# Mutating a minibinder against a DUF6673 protein

The target is a DUF6673 domain-containing protein from Lachnospiraceae.

Target sequence: MSQYVLHGIDDVEVEVEIDMADYDFQVKYEKAFEQMQEEEKALQKTGKNSEITKGYCEMFNHLLDNILGEGVSEKLFGGKYNTLTTDRVYGEFLEICSTQVKSNNAERTKIVSKYRPNRAQRRAKK

Starting binder: SMEEAYARAKEALDIMKANPEDSEEYKSGLRQLRRTLRGAGSLPLRGYALMTYSSNDVADAVEENL

This is the structural model for those sequences.
């Protein structure tokens, strides 16, 4: 399953595709985090709270758009900058990714077990 | 600093990737990862960790205190 729902402001639901096993998705994910690391270095940490909040939220908006598609952050946040909303939505995104990683790992184990010889059963039949 | 946090996380993840899950080296790497994510574990760093090594133990560490 690669279709999920993120929950934005005002109960907005945004359907997104997340596929941690897909090469093209992995490339987007990697590039987006490389960009975020560079943006994080330049992030304003002193001065007006409004400027700091906007810069913080914009960094995550770029990440979400780069991974999930242009316009996704606008749908999620409605052009508003709120650090608590940003943290919540990004936390939801991370939980989807981590849960999918575990589910994908479990599915790979199941598939591989189907095609492996059963060493213990083979020895018992001897 | 965040650069130091990324370096410590990368070091831990590389140790985990290089060693068996039942080894003391792997277990020590996982403890270091958890400490790093807890201490300076910004939300961006957690996403980095998950893509760097997509194991169940890393996924669990990323979810801690999420």
């Amino acid at each position: 399953m690669s279709q999920y729902v993120l929950h934005g402001i005002d109960d907005v639901e945004v359907e997104v595709e997340i596929d941690m096993a897909d090469y093209d998705f992995q490339v987007k994910y990697e590039k987006a985090f490389e960009q975020m690391q560079e943006e994080e270095k330049a992030l304003q940490k002193t001065g007006k709270n409004s400027e700091i909040t906007k810069g913080y939220c914009e960094m995550f908006n770029h990440l979400l758009d780069n991974i999930l598609g242009e316009g996704v952050s606008e749908k999620l946040f409605g052009g508003k900058y709120n650090t608590l909303t940003t943290d919540r939505v990004y936390g939801e995104f991370l939980e989807i990714c981590s849960t999918q990683v575990k589910s994908n790992n479990a599915e790979r184990t199941k598939i591989v077990s189907k095609y492996r010889p059963n060493r213990a059963q083979r020895r018992a039949k001897k | 600093s965040m650069e130091e946090a990324y370096a410590r996380a990368k070091e831990a993840l590389d140790i985990m990737k290089a060693n068996p899950e039942d080894s003391e080296e792997y277990k020590s790497g996982l403890r270091q990862l958890r400490r790093t994510l807890r201490g300076a574990g910004s939300l961006p760093l957690r996403g980095y960790a998950l893509m760097t090594y997509s194991s169940n133990d890393v996924a669990d560490a990323v979810e801690e205190n999420l």

Every structure and binding effect here is a computer prediction rather than a measurement.

## Step 1: P44A, S54P, N56D

The binder is modified through P44A, S54P and N56D, and its predicted affinity rises. Alanine in helix 3 keeps proline's contacts with target M36 and F60, the new loop proline still meets target V101, and aspartate in helix 4 keeps the hydrogen bond to target N105. Removing a helical proline and stiffening a loop may steady the fold, but no mutation can take sole credit. All three enter the baseline, the best design so far.

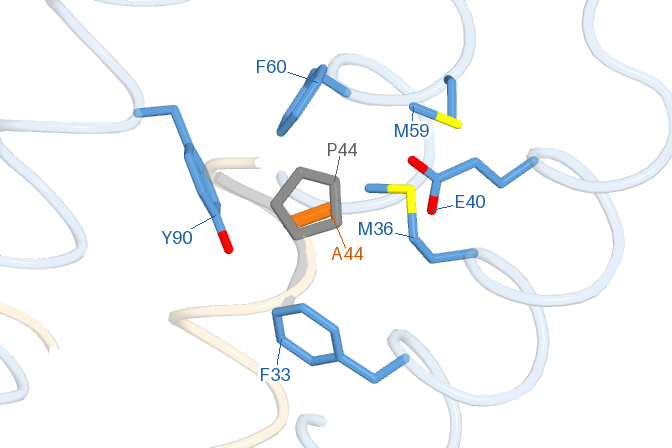
P44A near target M36 and F60, with the old side chain gray, the new one orange and target residues blue. Here and below, any dashes link polar atoms that lie close in one sampled model; the text follows the consensus of the predictions, so the two can differ.

## Step 2: S42K, G47K, L50M

After S42K, G47K and L50M, the binder is predicted to bind far more loosely, so the baseline stands. No reliable bound structure emerges. Binder G47 had a backbone hydrogen bond to target Y29, and lysine may not fit there, though the other mutations could also contribute.

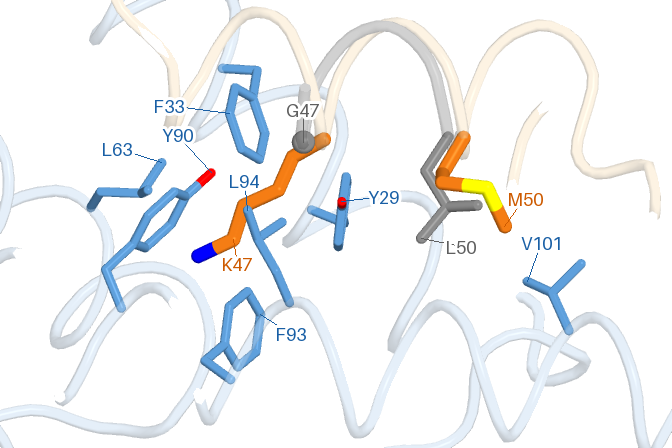
L50M and G47K laid onto the baseline pose, near target Y29, F33 and L94.

## Step 3: M51L, D60N

M51L with D60N is expected to impair binding, and both are dropped. Branched leucine retains target Y29 and E30 but loses methionine's reach to M20 and Q26. Neutral asparagine reduces a salt bridge with target K102 to a hydrogen bond. Either loss could matter.

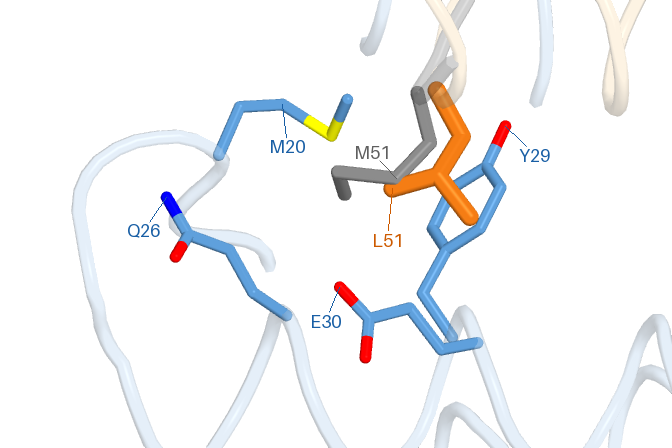
M51L beside target M20, Q26, Y29 and E30.

## Step 4: E63M

The E63M variant is predicted to bind the target better. This helix 4 position gives up a hydrogen bond to target S98 and a salt bridge to K102, and now lies against target L94, E95 and S98. Methionine plausibly covers nonpolar surface while removing a negative charge near the acidic E95. It joins the baseline.

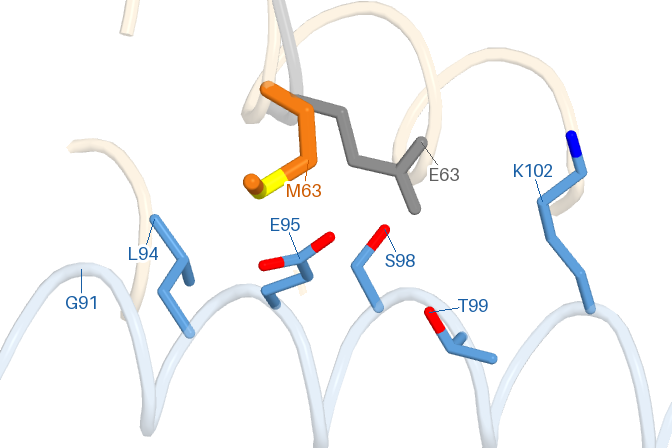
E63M beside target L94, E95, S98 and K102.

## Step 5: L50V

If the binder takes on L50V, its engagement with the target is expected to be preserved. Leucine in helix 3 nestles among target M20, C97, S98 and V101, whereas the shorter valine only grazes this patch. The contacts don't explain why that costs so little. With no clear gain, leucine stays.

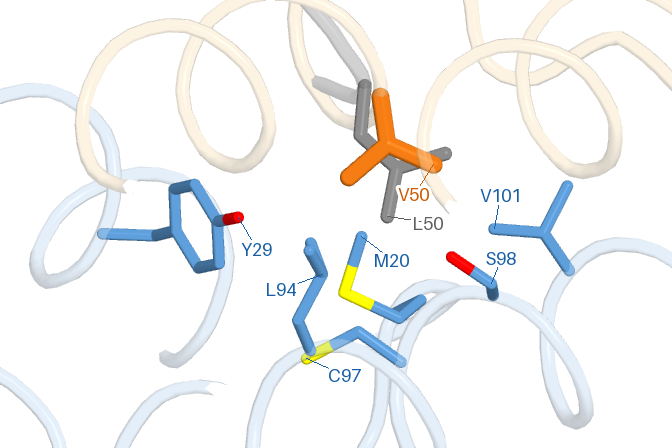
L50V among target M20, C97, S98 and V101.

## Step 6: M2R

With M2R, computed affinity holds steady. Arginine in helix 1 rests against target E40, as methionine did, and adds a salt bridge. That attraction may only repay the cost of pulling water off both charges. The baseline keeps methionine.

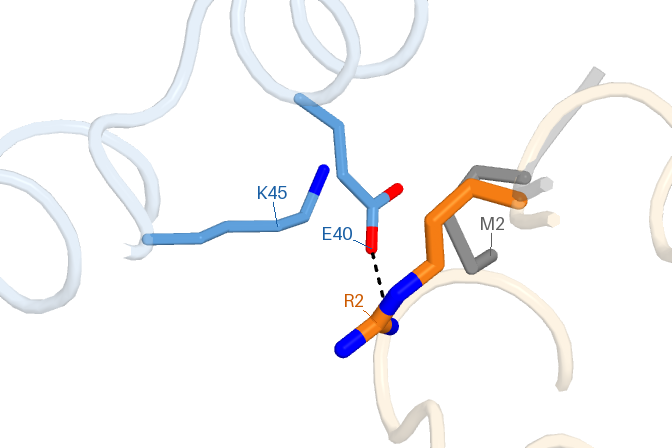
M2R near target E40 and K45.

## Step 7: M63K

After M63K, the binder is predicted to bind more loosely. Lysine forms a salt bridge with target E95 and a hydrogen bond to T99, but loses methionine's contact with L94. Methionine stays, having now beaten both charges, which suggests this position prefers a nonpolar side chain.

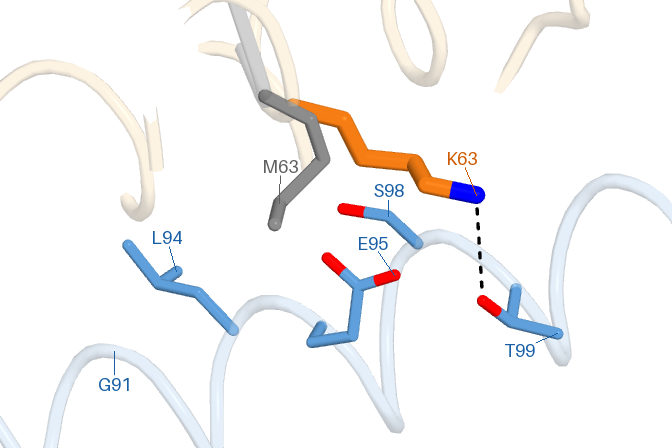
M63K beside target L94, E95, S98 and T99.

## Step 8: M2Y, E3W, D56S

Together, M2Y, E3W and D56S are predicted to impair binding severely, and none is kept. Tyrosine hydrogen-bonds to target E40, but tryptophan abandons the salt bridge to target K41, and serine loses the hydrogen bond to target N105. The two acidic side chains may be useful anchors, although neither is tested alone.

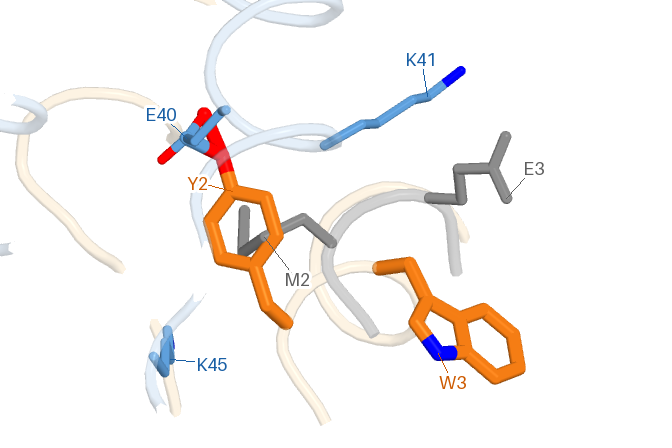
M2Y and E3W near target E40, K41 and K45.

## Step 9: E24D, R46L

The variant with E24D and R46L is expected to bind about as well, leaving the baseline unchanged. Binder position 24, in helix 2, makes no lasting target contact either way. At position 46, leucine touches target L94 as arginine did, so that contact apparently needs no charge.

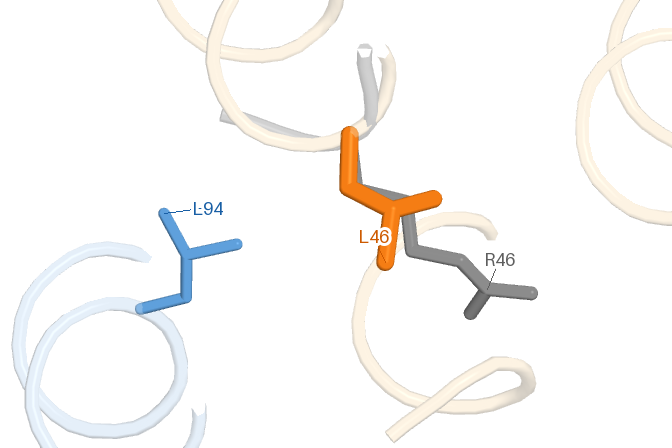
R46L beside target L94.

## Step 10: N19R, G47V

If the binder takes on N19R and G47V, its modelled engagement is greatly impaired. Loop position 19 stays off the interface. Valine reaches target F33, F93 and L94, but glycine's backbone hydrogen bonds to target Y29 and Y90 disappear. The added bulk may keep helix 3 from seating closely. Both mutations are discarded.

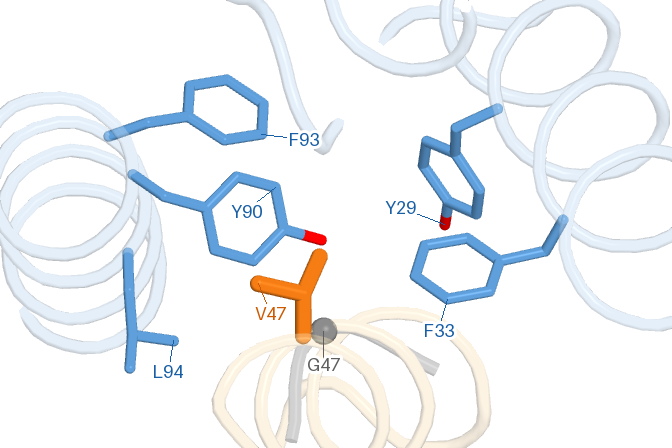
G47V among target Y29, F33, Y90, F93 and L94.

## Step 11: M16E, E21K, A59E

Changed by M16E, E21K and A59E, the binder sees its modelled affinity fall sharply. Only position 59 contacts the target, where glutamate stays against S98 and adds a salt bridge to K102. Meanwhile, binder G47 loses its backbone hydrogen bonds to the target. The larger residue may shift the pose, or the other mutations may disturb the fold. None is retained.

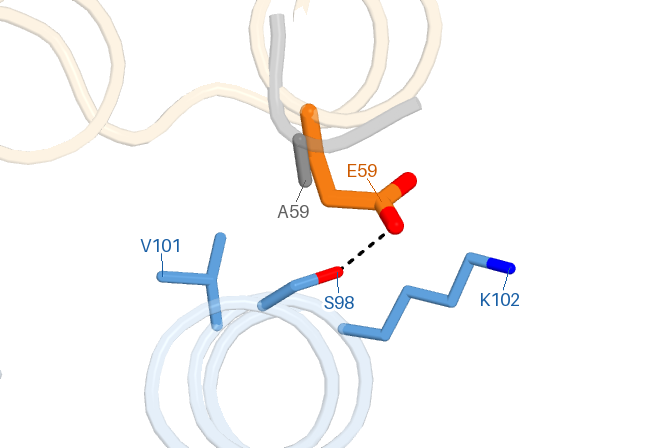
A59E beside target S98, V101 and K102.

## Step 12: Y48L, M51H, Y53E

After Y48L, M51H and Y53E, the binder is expected to bind much more weakly, and the baseline stands. The complex is too uncertain to read. Of the replaced residues, only M51 was well seated, against target M20, Q26, Y29 and E30, making the more polar histidine a plausible but unproven cause.

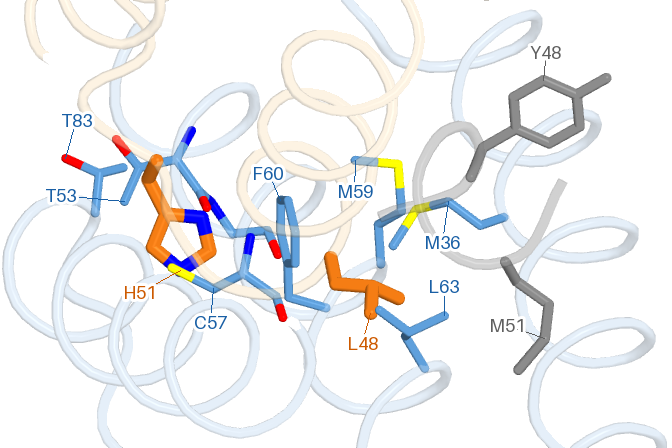
M51H and Y48L laid onto the baseline pose, with target M36, M59 and F60.

## Step 13: P54F

P54F makes little difference to predicted binding. The ring keeps this loop in touch with target V101 and extends to M20 and Q26, but the backbone hydrogen bond to target N105 goes. Gain and loss may cancel, and proline stays.

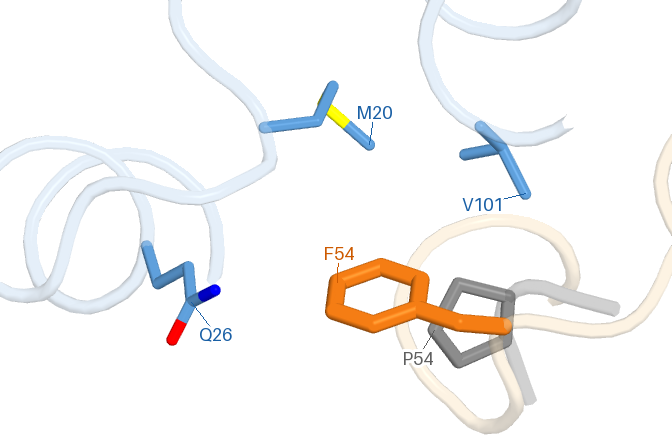
P54F near target M20, Q26 and V101.

## Step 14: E3G, L50Q

The variant with E3G and L50Q is predicted to bind far worse. Glycine forfeits the salt bridge to target K41, while glutamine only skims the largely nonpolar patch leucine filled. Since valine was tolerated there, polarity may matter more than size, though E3G could share the blame. Neither is kept.

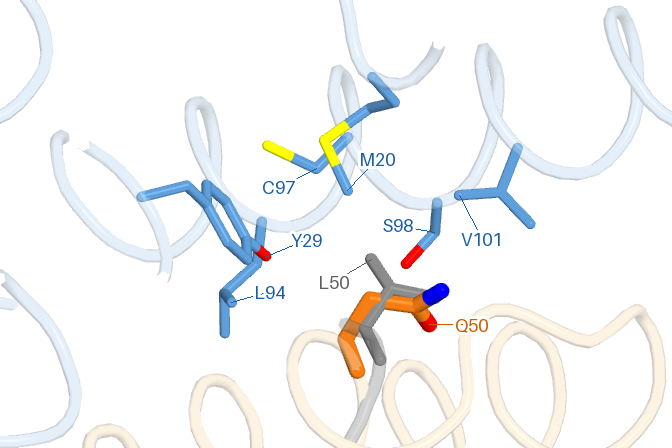
L50Q among target M20, Y29, S98 and V101.

## Step 15: M2S, G47F

If the binder adopts M2S and G47F, its engagement is expected to suffer badly. Serine trades packing against target E40 for a hydrogen bond. Phenylalanine meets a hydrophobic cluster including target F33, I67 and F93, yet loses glycine's backbone hydrogen bonds. As with valine, crowding is a reasonable suspect. The baseline is unchanged.

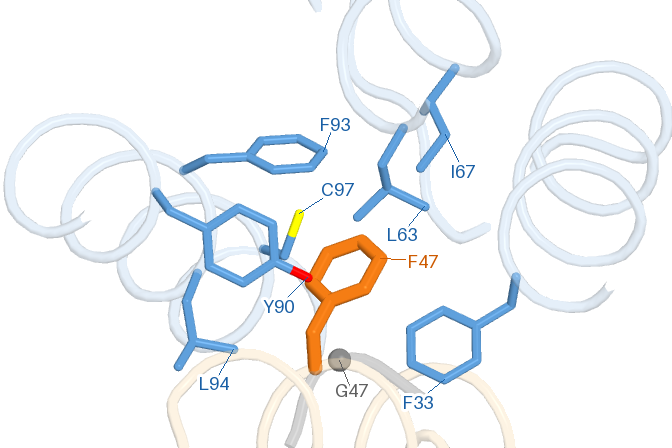
G47F among target F33, I67, Y90, F93 and L94.

## Step 16: L13A, R46L

The binder is altered through L13A and R46L, and its predicted affinity climbs. Leucine again takes over arginine's contact with target L94, while position 13, in helix 1, remains off the interface. R46L gave no gain alongside E24D, so L13A may help through the binder's own packing, but the contacts don't settle this. Both enter the baseline.

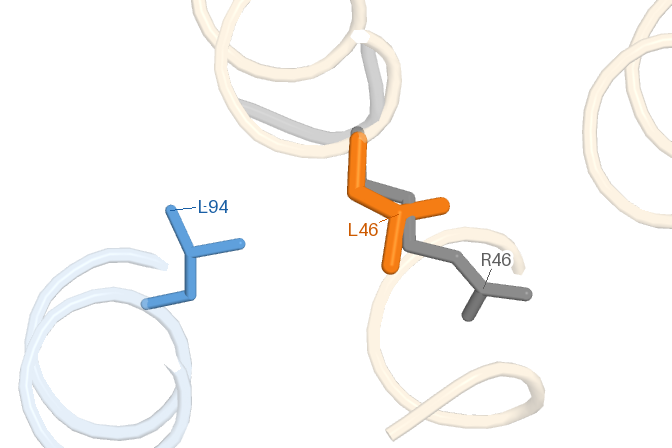
R46L next to target L94.

## Step 17: A44Y, L66K

After A44Y and L66K, the binder is predicted to bind far less tightly. Where alanine touched only target M36, tyrosine also reaches E40, M59 and F60, and it hydrogen-bonds to E40 as binder Y6 loses that bond. The terminal lysine gains a salt bridge to target E95 but gives up leucine's contact with L94. Crowding or lost hydrophobic cover could be responsible, and both mutations are dropped.

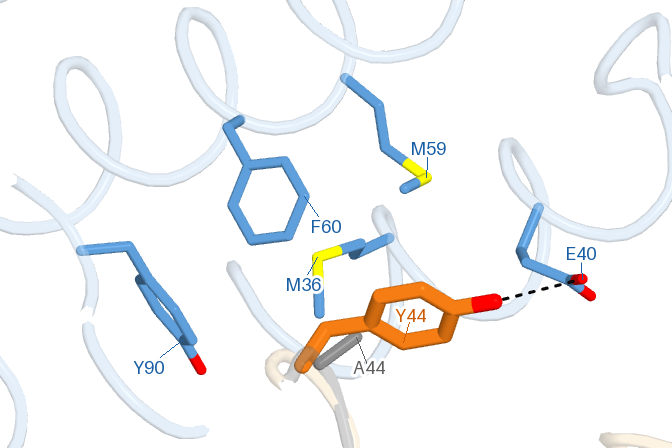
A44Y beside target M36, E40, M59 and F60.

## What this target wants

The best design overall comes from step 16. It carries L13A, P44A, R46L, S54P, N56D and E63M, and is predicted to bind far better than the start, with a confidently modelled interface.

Final binder: SMEEAYARAKEAADIMKANPEDSEEYKSGLRQLRRTLRGAGSLALLGYALMTYPSDDVADAVMENL

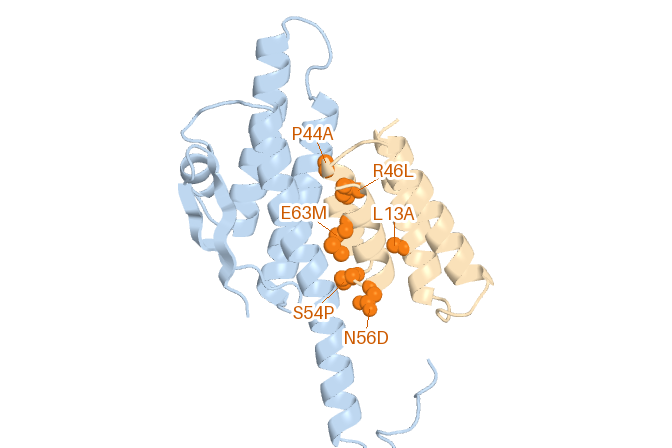
The final complex, with the target pale blue, the binder pale orange and mutated side chains as orange spheres.

The predictions favor a closely seated, largely nonpolar helix 3. That means binder L43 against target Y90, a small residue at 44, glycine at 47 beside target Y29, leucine or valine at 50, and methionine at 51. Farther along the binder, they favor alanine at 59, methionine at 63 and leucine at 66, covering the target helix from L94 to K102.

Polar partners surround this core: binder E3 and Y6 pair with target K41 and E40, while binder D56 and D60 pair with target N105 and K102.

The predictions argue against charge at binder position 63. Less certainly, because those mutations came in groups, they also disfavor bulk at 44, 47 and 59, polar residues at 50, 51 and 66, and removal of the acidic anchors. An added salt bridge does not by itself promise better predicted binding, especially when it displaces nonpolar packing or a backbone hydrogen bond.